Researcher: The target is 6,7-dimethyl-8-ribityllumazine synthase 2 from Brucella abortus: MNQSCPNKTSFKIAFIQARWHADIVDEARKSFVAELAAKTGGSVEVEIFDVPGAYEIPLHAKTLARTGRYAAIVGAAFVIDGGIYRHDFVATAVINGMMQVQLETEVPVLSVVLTPHHFHESKEHHDFFHAHFKVKGVEAAHAALQIVSERSRIAALV

The starting design is an 86-residue minibinder: MKTIKEAFEELIKVFGDEEKVKKALEEIVEAKKADESIPDILNARRIFIRNIEGLTIIFEFKDGGVVKAEFRDPNGKELPVEFKLN

Predicted starting complex, target first:
Amino acid sequence: MNQSCPNKTSFKIAFIQARWHADIVDEARKSFVAELAAKTGGSVEVEIFDVPGAYEIPLHAKTLARTGRYAAIVGAAFVIDGGIYRHDFVATAVINGMMQVQLETEVPVLSVVLTPHHFHESKEHHDFFHAHFKVKGVEAAHAALQIVSERSRIAALV
Amino acid sequence: MKTIKEAFEELIKVFGDEEKVKKALEEIVEAKKADESIPDILNARRIFIRNIEGLTIIFEFKDGGVVKAEFRDPNGKELPVEFKLN
Repeated sequence: MNQSCPNKTSFKIAFIQARWHADIVDEARKSFVAELAAKTGGSVEVEIFDVPGAYEIPLHAKTLARTGRYAAIVGAAFVIDGGIYRHDFVATAVINGMMQVQLETEVPVLSVVLTPHHFHESKEHHDFFHAHFKVKGVEAAHAALQIVSERSRIAALV
Repeated sequence: MKTIKEAFEELIKVFGDEEKVKKALEEIVEAKKADESIPDILNARRIFIRNIEGLTIIFEFKDGGVVKAEFRDPNGKELPVEFKLN
């Protein structure tokens, strides 16, 4: 089999976004793309995948990782209490599933899956998390660039 | 809605460097070919970011058409070139 160089001049990132509280979650995607555009000196492609909720992120990430097309995968969701079920169980399952995917596939899976200890449906809380997801999107962009670069450097050692 | 070519004609007027704008057009054409070859199994929206000697291009495809295009100078400031969604 001929040797190939997987990190030529461009790379792809998959961004999986849950649709619950989409107005808040979308801020992470917007800031992520904007920050990548500001910081990259090369070519980057971002593919956006909608999923119903956070619970769907790990399987979607695994499917995408197995295609071999993505240098990194980001999963974004806002997990809050629905009144009947504990949101911490959902958040734990999602985060653990995302960790398992990256370890199984060796494709980085970055988390913007946030679960506040307490959330009220109020303008103050909404605006806080709306702004906070912007920050997390920027942080995810930095992490994506750093981990893609580092894994490229590691791959070159073989 | 403006075509990719109409947007670049406007960009030449604003940016002033025709050679870089032509390179940007070539990159968008190549990205469009790549997008058309990718199966849309998961209903993905595809965002392409290209940096061409200080000109940053962010463009988005959905359903085989360009639905958004943004152009930025070396400082990250968005250039005033309008591009309407389909």

How does it sit?

Modeller: All structures and outcomes here are computed predictions, untested by experiment. The binder's first strand pairs with a target strand: binder R45, I47 and I49 make backbone hydrogen bonds to target I48, V46 and V44. Binder I47, I49, T56 and I58 rest against a target helix carrying V33, L36 and A37.

Researcher: Does the binder hold more tightly or more loosely with I38E and A44R?

Modeller: Far more tightly, by prediction, so this variant becomes the parent for further substitutions. Both are loop positions. Binder I38 only grazes the target, whereas E38 forms a salt bridge with target R69. A44R trades contact with target F49 for a salt bridge with target E47. Charge pairing probably helps, though neither substitution can be credited alone.

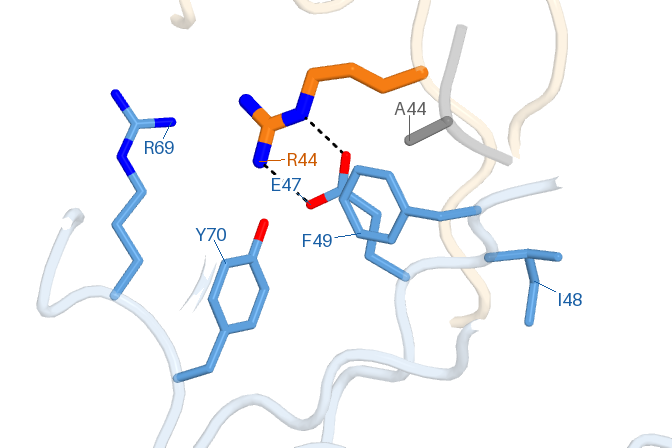
A44R near target E47, F49 and R69, with the old side chain gray, the new one orange and target residues blue. Dashes in these pictures mark polar contacts in a single prediction; the text goes by what most predictions agree on, which may be fewer bonds.

Researcher: Would K20I be a step backward?

Modeller: No, the prediction is more like standing still, and the parent stays. In the binder's second helix, neither side chain keeps contact with the target.

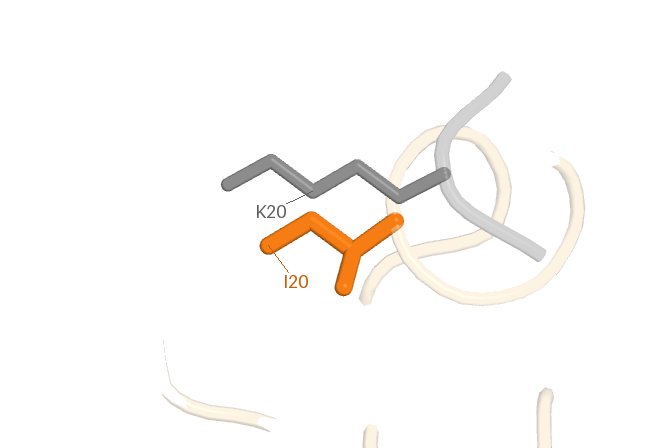
K20I, with no target residue close enough to draw.

Researcher: Does I49W make it a weaker binder?

Modeller: Yes, far weaker, as modelled. Binder I49 fits against target L36, A37 and V44; with tryptophan, the binder cannot be placed reliably. The ring is probably too bulky there.

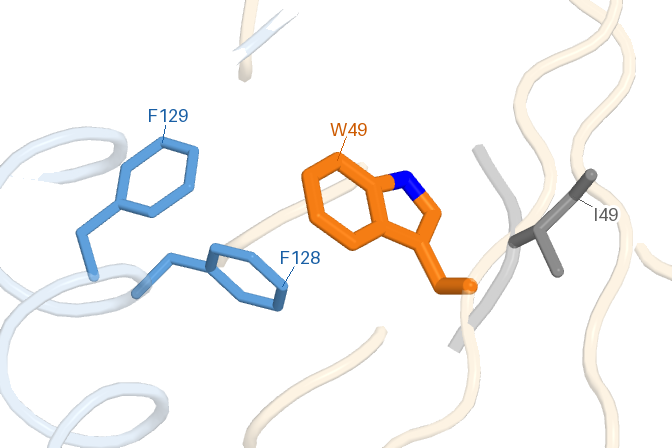
I49W, with the old binder overlaid on the new pose, near target F128 and F129.

Researcher: Would you keep I58L or drop it?

Modeller: Drop it; predicted binding suffers. On the second strand, I58 presses against target A37, while leucine only brushes it and target V33. Binder I49 also loses target L36, suggesting that side-chain shape matters across this patch.

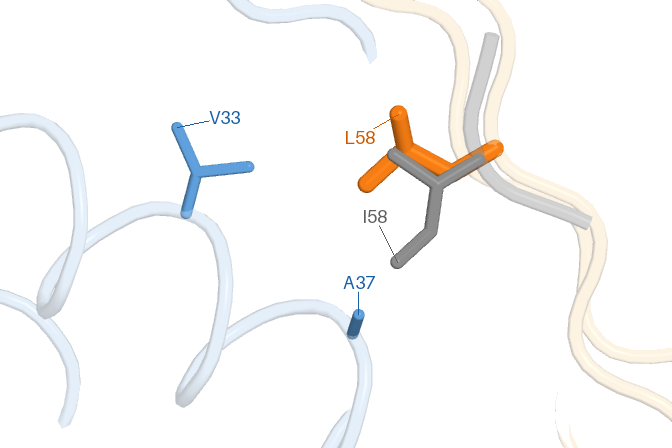
I58L beside target V33 and A37.

Researcher: Could D40A with R45E give a tighter hold?

Modeller: No, a much looser hold is expected. Binder loop position 40 has no lasting contact either way, and E45 keeps arginine's contacts with target I48. Removing a positive charge near target R29 looks helpful, so these contacts don't explain the loss.

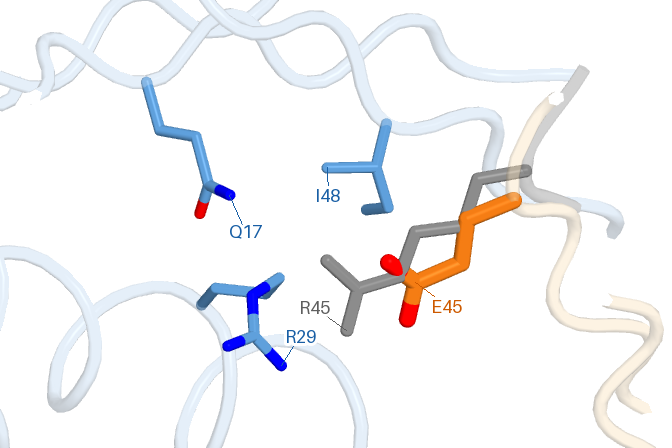
R45E beside target Q17, R29 and I48.

Researcher: So if I introduce R44H and I49W, does binding go down?

Modeller: Yes, predicted binding drops sharply, with no dependable placement. Histidine is unlikely to preserve the salt bridge to target E47, but I49W alone is already very damaging, so histidine's share is unclear.

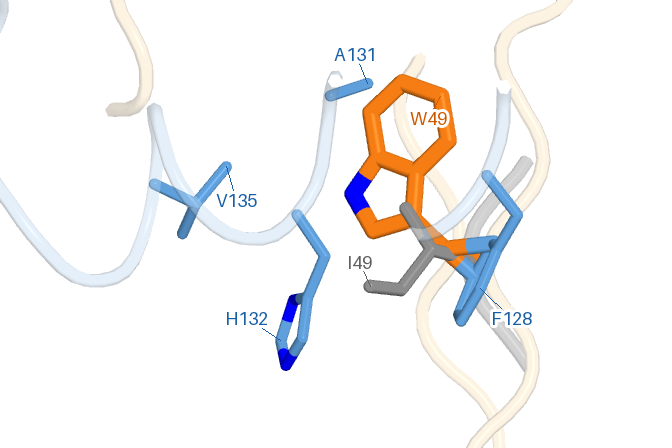
I49W, with the old binder overlaid on the new pose, near target F128, A131, H132 and V135.

Researcher: With R45K and F48L, is binding tighter or looser than the parent's?

Modeller: Far looser in the prediction. In the parent's first strand, R45 lies against target I48 and F48 against target E45. The variant's position is too uncertain to show which substitution is responsible.

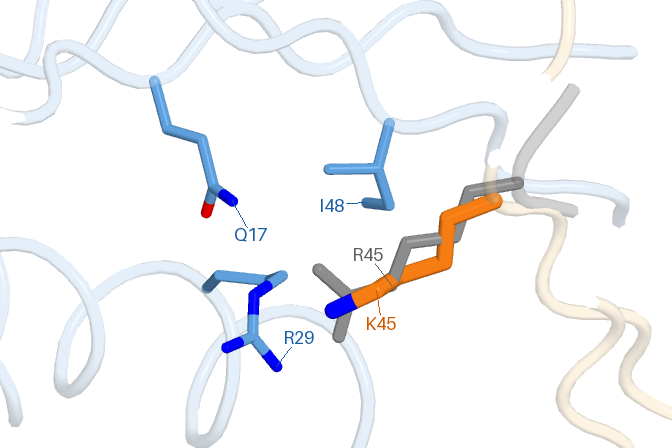
R45K near target Q17, R29 and I48.

Researcher: Would R45M with F48N be a step backward?

Modeller: Yes, computed binding worsens greatly, again without a trustworthy arrangement. Both this pair and the previous one remove the binder's aromatic ring from beside target E45, making that loss a suspect, though an unproven one.

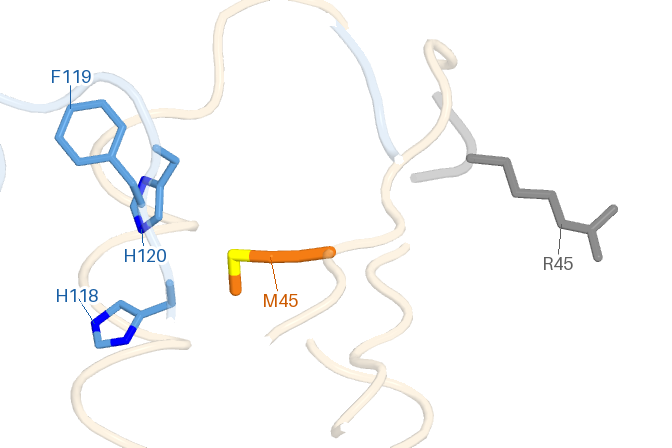
R45M, with the old binder overlaid on the new pose, near target H118, F119 and H120.

Researcher: Do R46K and R50T make it a weaker binder?

Modeller: Yes, a far weaker one is predicted, and where it sits is unclear. On the parent's first strand, R46 forms a salt bridge with target E45 and R50 touches target S43. Shorter side chains may lack the reach, but the effects can't be separated.

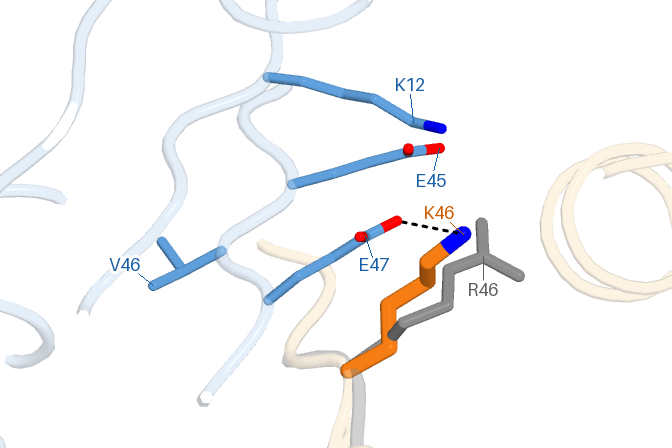
R46K near target K12, E45, V46 and E47.

Researcher: Keep or drop R45D?

Modeller: Drop it; modelled binding suffers. Aspartate retains the contacts with target I48, but neighbouring binder R44 loses its salt bridge to target E47. Together with the R45E variant, this hints that negative charge is unwelcome here, despite target R29 nearby.

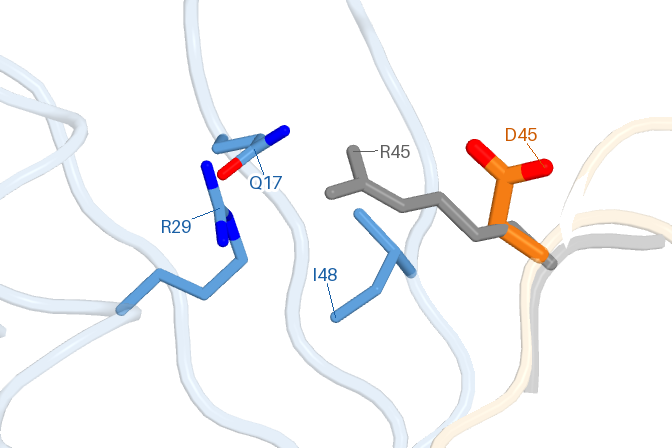
R45D beside target Q17, R29 and I48.

Researcher: Could I58M tighten the hold?

Modeller: No, the predicted hold is looser. Methionine still meets target A37, so that contact alone doesn't explain it. Since leucine also loses ground, isoleucine's branching near the backbone may suit this strand better.

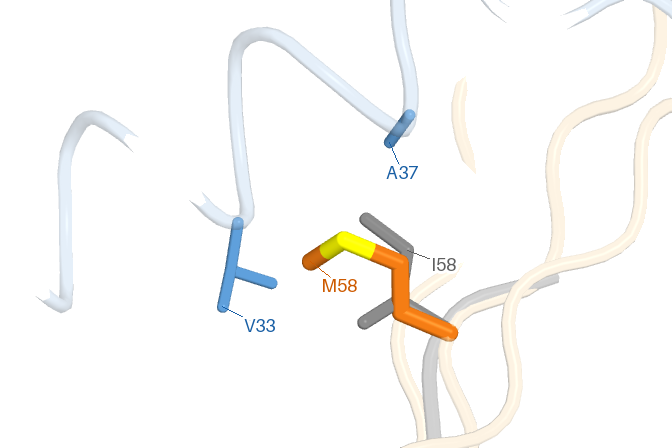
I58M beside target V33 and A37.

Researcher: If I introduce R45I, does binding go down?

Modeller: No, it is predicted to hold steady, and the parent stays. Isoleucine preserves the backbone hydrogen bond and packing with target I48, so the positive charge appears dispensable.

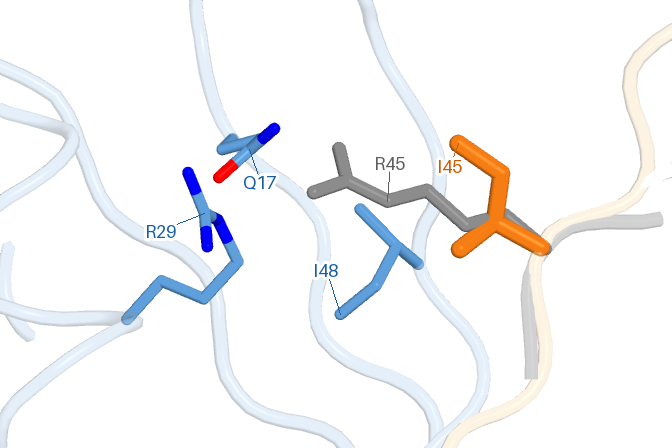
R45I near target Q17, R29 and I48.

Researcher: Does the N51Q variant bind more tightly or more loosely?

Modeller: Neither; it is expected to bind about as well, and isn't carried forward. On the first strand, N51 makes a backbone hydrogen bond with target G42. Glutamine instead bonds to the backbone of target A37 and T40 and lies against target G41 and G42, apparently an even trade.

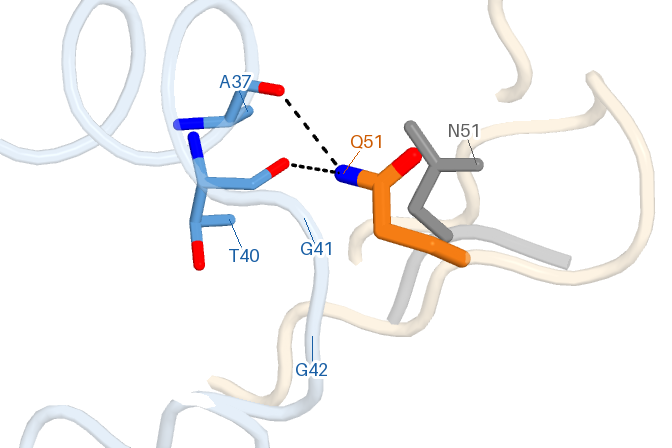
N51Q near target A37, T40, G41 and G42.

Researcher: Would R44D with I49T be a step backward?

Modeller: Yes, predicted binding worsens severely, leaving no credible placement. Aspartate could repel target E47, the arginine's partner, while threonine offers less hydrophobic surface to target L36 and V44. Either could contribute.

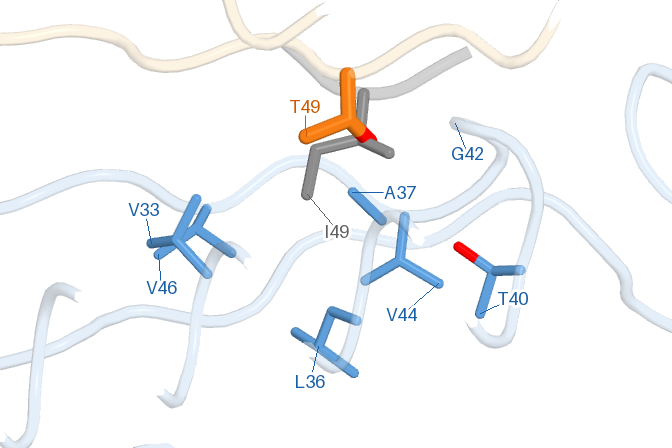
I49T near target V33, L36, A37, V44 and V46.

Researcher: Does E78S make it a weaker binder?

Modeller: Stronger, in fact, by prediction, and this becomes the parent. Neither residue has a persistent target contact from the fourth strand. Elsewhere, binder E38 and R46 gain salt bridges with target K12 and E47, respectively, and binder R44 meets target F49. The benefit is presumably indirect.

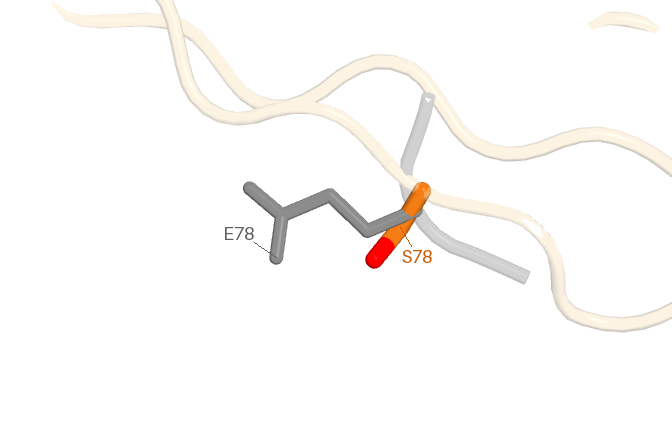
E78S, with no target residue close enough to draw.

Researcher: Would you keep I49T on its own?

Modeller: Drop it; computed binding suffers. Threonine keeps the backbone pairing with target V44, adds a hydrogen bond there and still touches target A37, but gives up packing against target L36 and V44. The polar gain seems not to repay the hydrophobic loss.

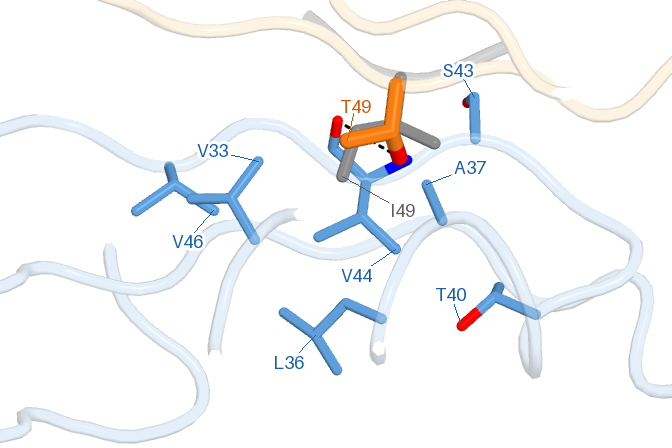
I49T beside target L36, A37, S43 and V44.

Researcher: Could E30A with R45S give a tighter hold?

Modeller: No, the modelled hold stays similar, so the parent remains. Position 30, in the binder's second helix, makes no regular target contact. Even small serine maintains arginine's contacts with target I48, suggesting that the backbone does much of the work.

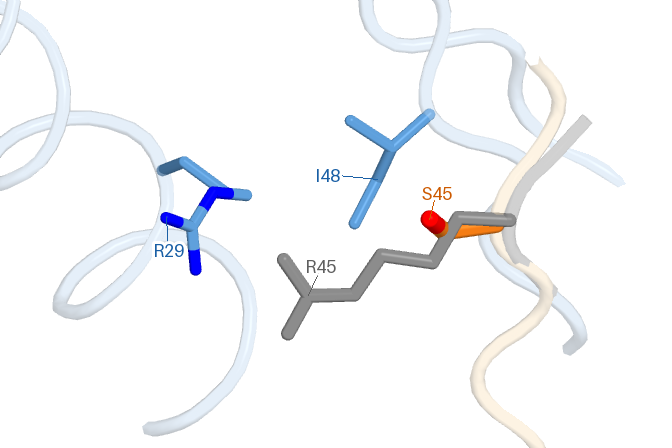
R45S beside target R29 and I48.

Researcher: So if I introduce L42P, does binding go down?

Modeller: No, predicted binding goes up, making this the parent. Binder L42 only skims target F49, and proline has no stable contact. Binder R46 even loses its salt bridge with target E47, so contacts don't explain the gain. Proline may stiffen the loop leading into the first strand.

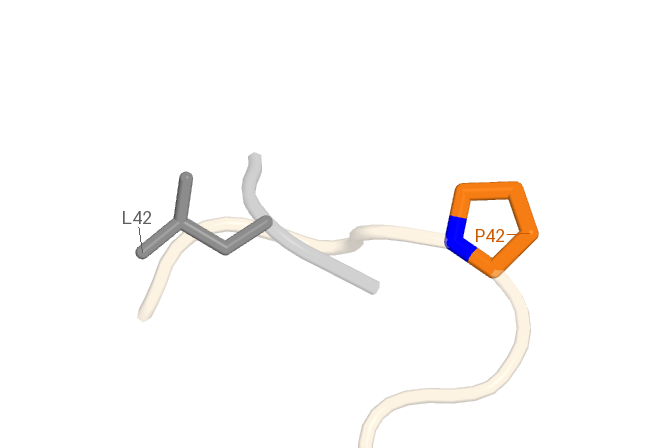
L42P, with the old binder overlaid on the new pose and no target residue close enough to draw.

Researcher: Is binding tighter or looser with E27D?

Modeller: Neither; it is predicted to be about equal, and the parent stays. The substitution shortens an acidic side chain in the second helix, which engages the target in neither form.

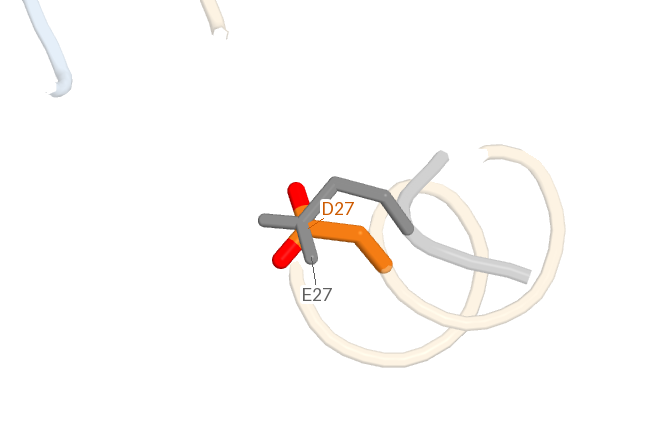
E27D, with no target residue close enough to draw.

Researcher: Which design is best overall?

Modeller: The one carrying I38E, L42P, A44R and E78S, predicted to bind far better than the start, with a confidently modelled interface: MKTIKEAFEELIKVFGDEEKVKKALEEIVEAKKADESEPDIPNRRRIFIRNIEGLTIIFEFKDGGVVKAEFRDPNGKSLPVEFKLN

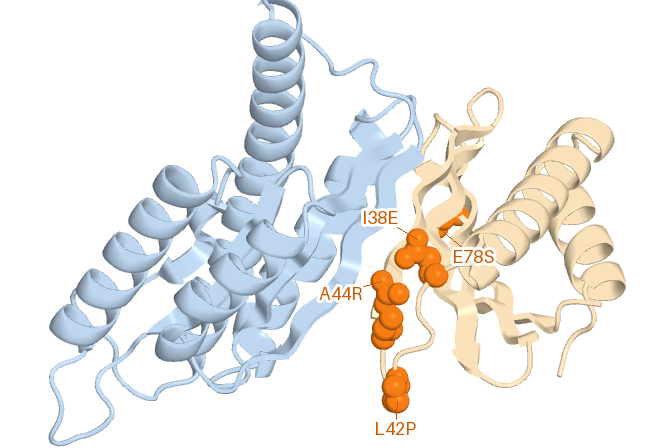
The final complex, with the target pale blue, the binder pale orange and side chains that differ from the start as orange spheres.

Researcher: What does this target want from a binder?

Modeller: The predictions favor a strand paired with target V44, V46 and I48, with hydrophobic side chains against the adjoining helix. Isoleucine is preferred at binder 49 and 58; binder I47 and T56 share that surface but are never varied. They also favor complementary charges: binder E38 toward target K12 and R69, and binder R44 and R46 toward target E47 and E45. Binder F48, R46 and R50 look worth retaining, though the evidence comes only from paired substitutions. Binder P42 and S78 seem to help indirectly, and position 45 accepts arginine, isoleucine or serine.

On the binder, the predictions argue against an acid at 45, a very bulky or small polar residue at 49, and leucine or methionine at 58.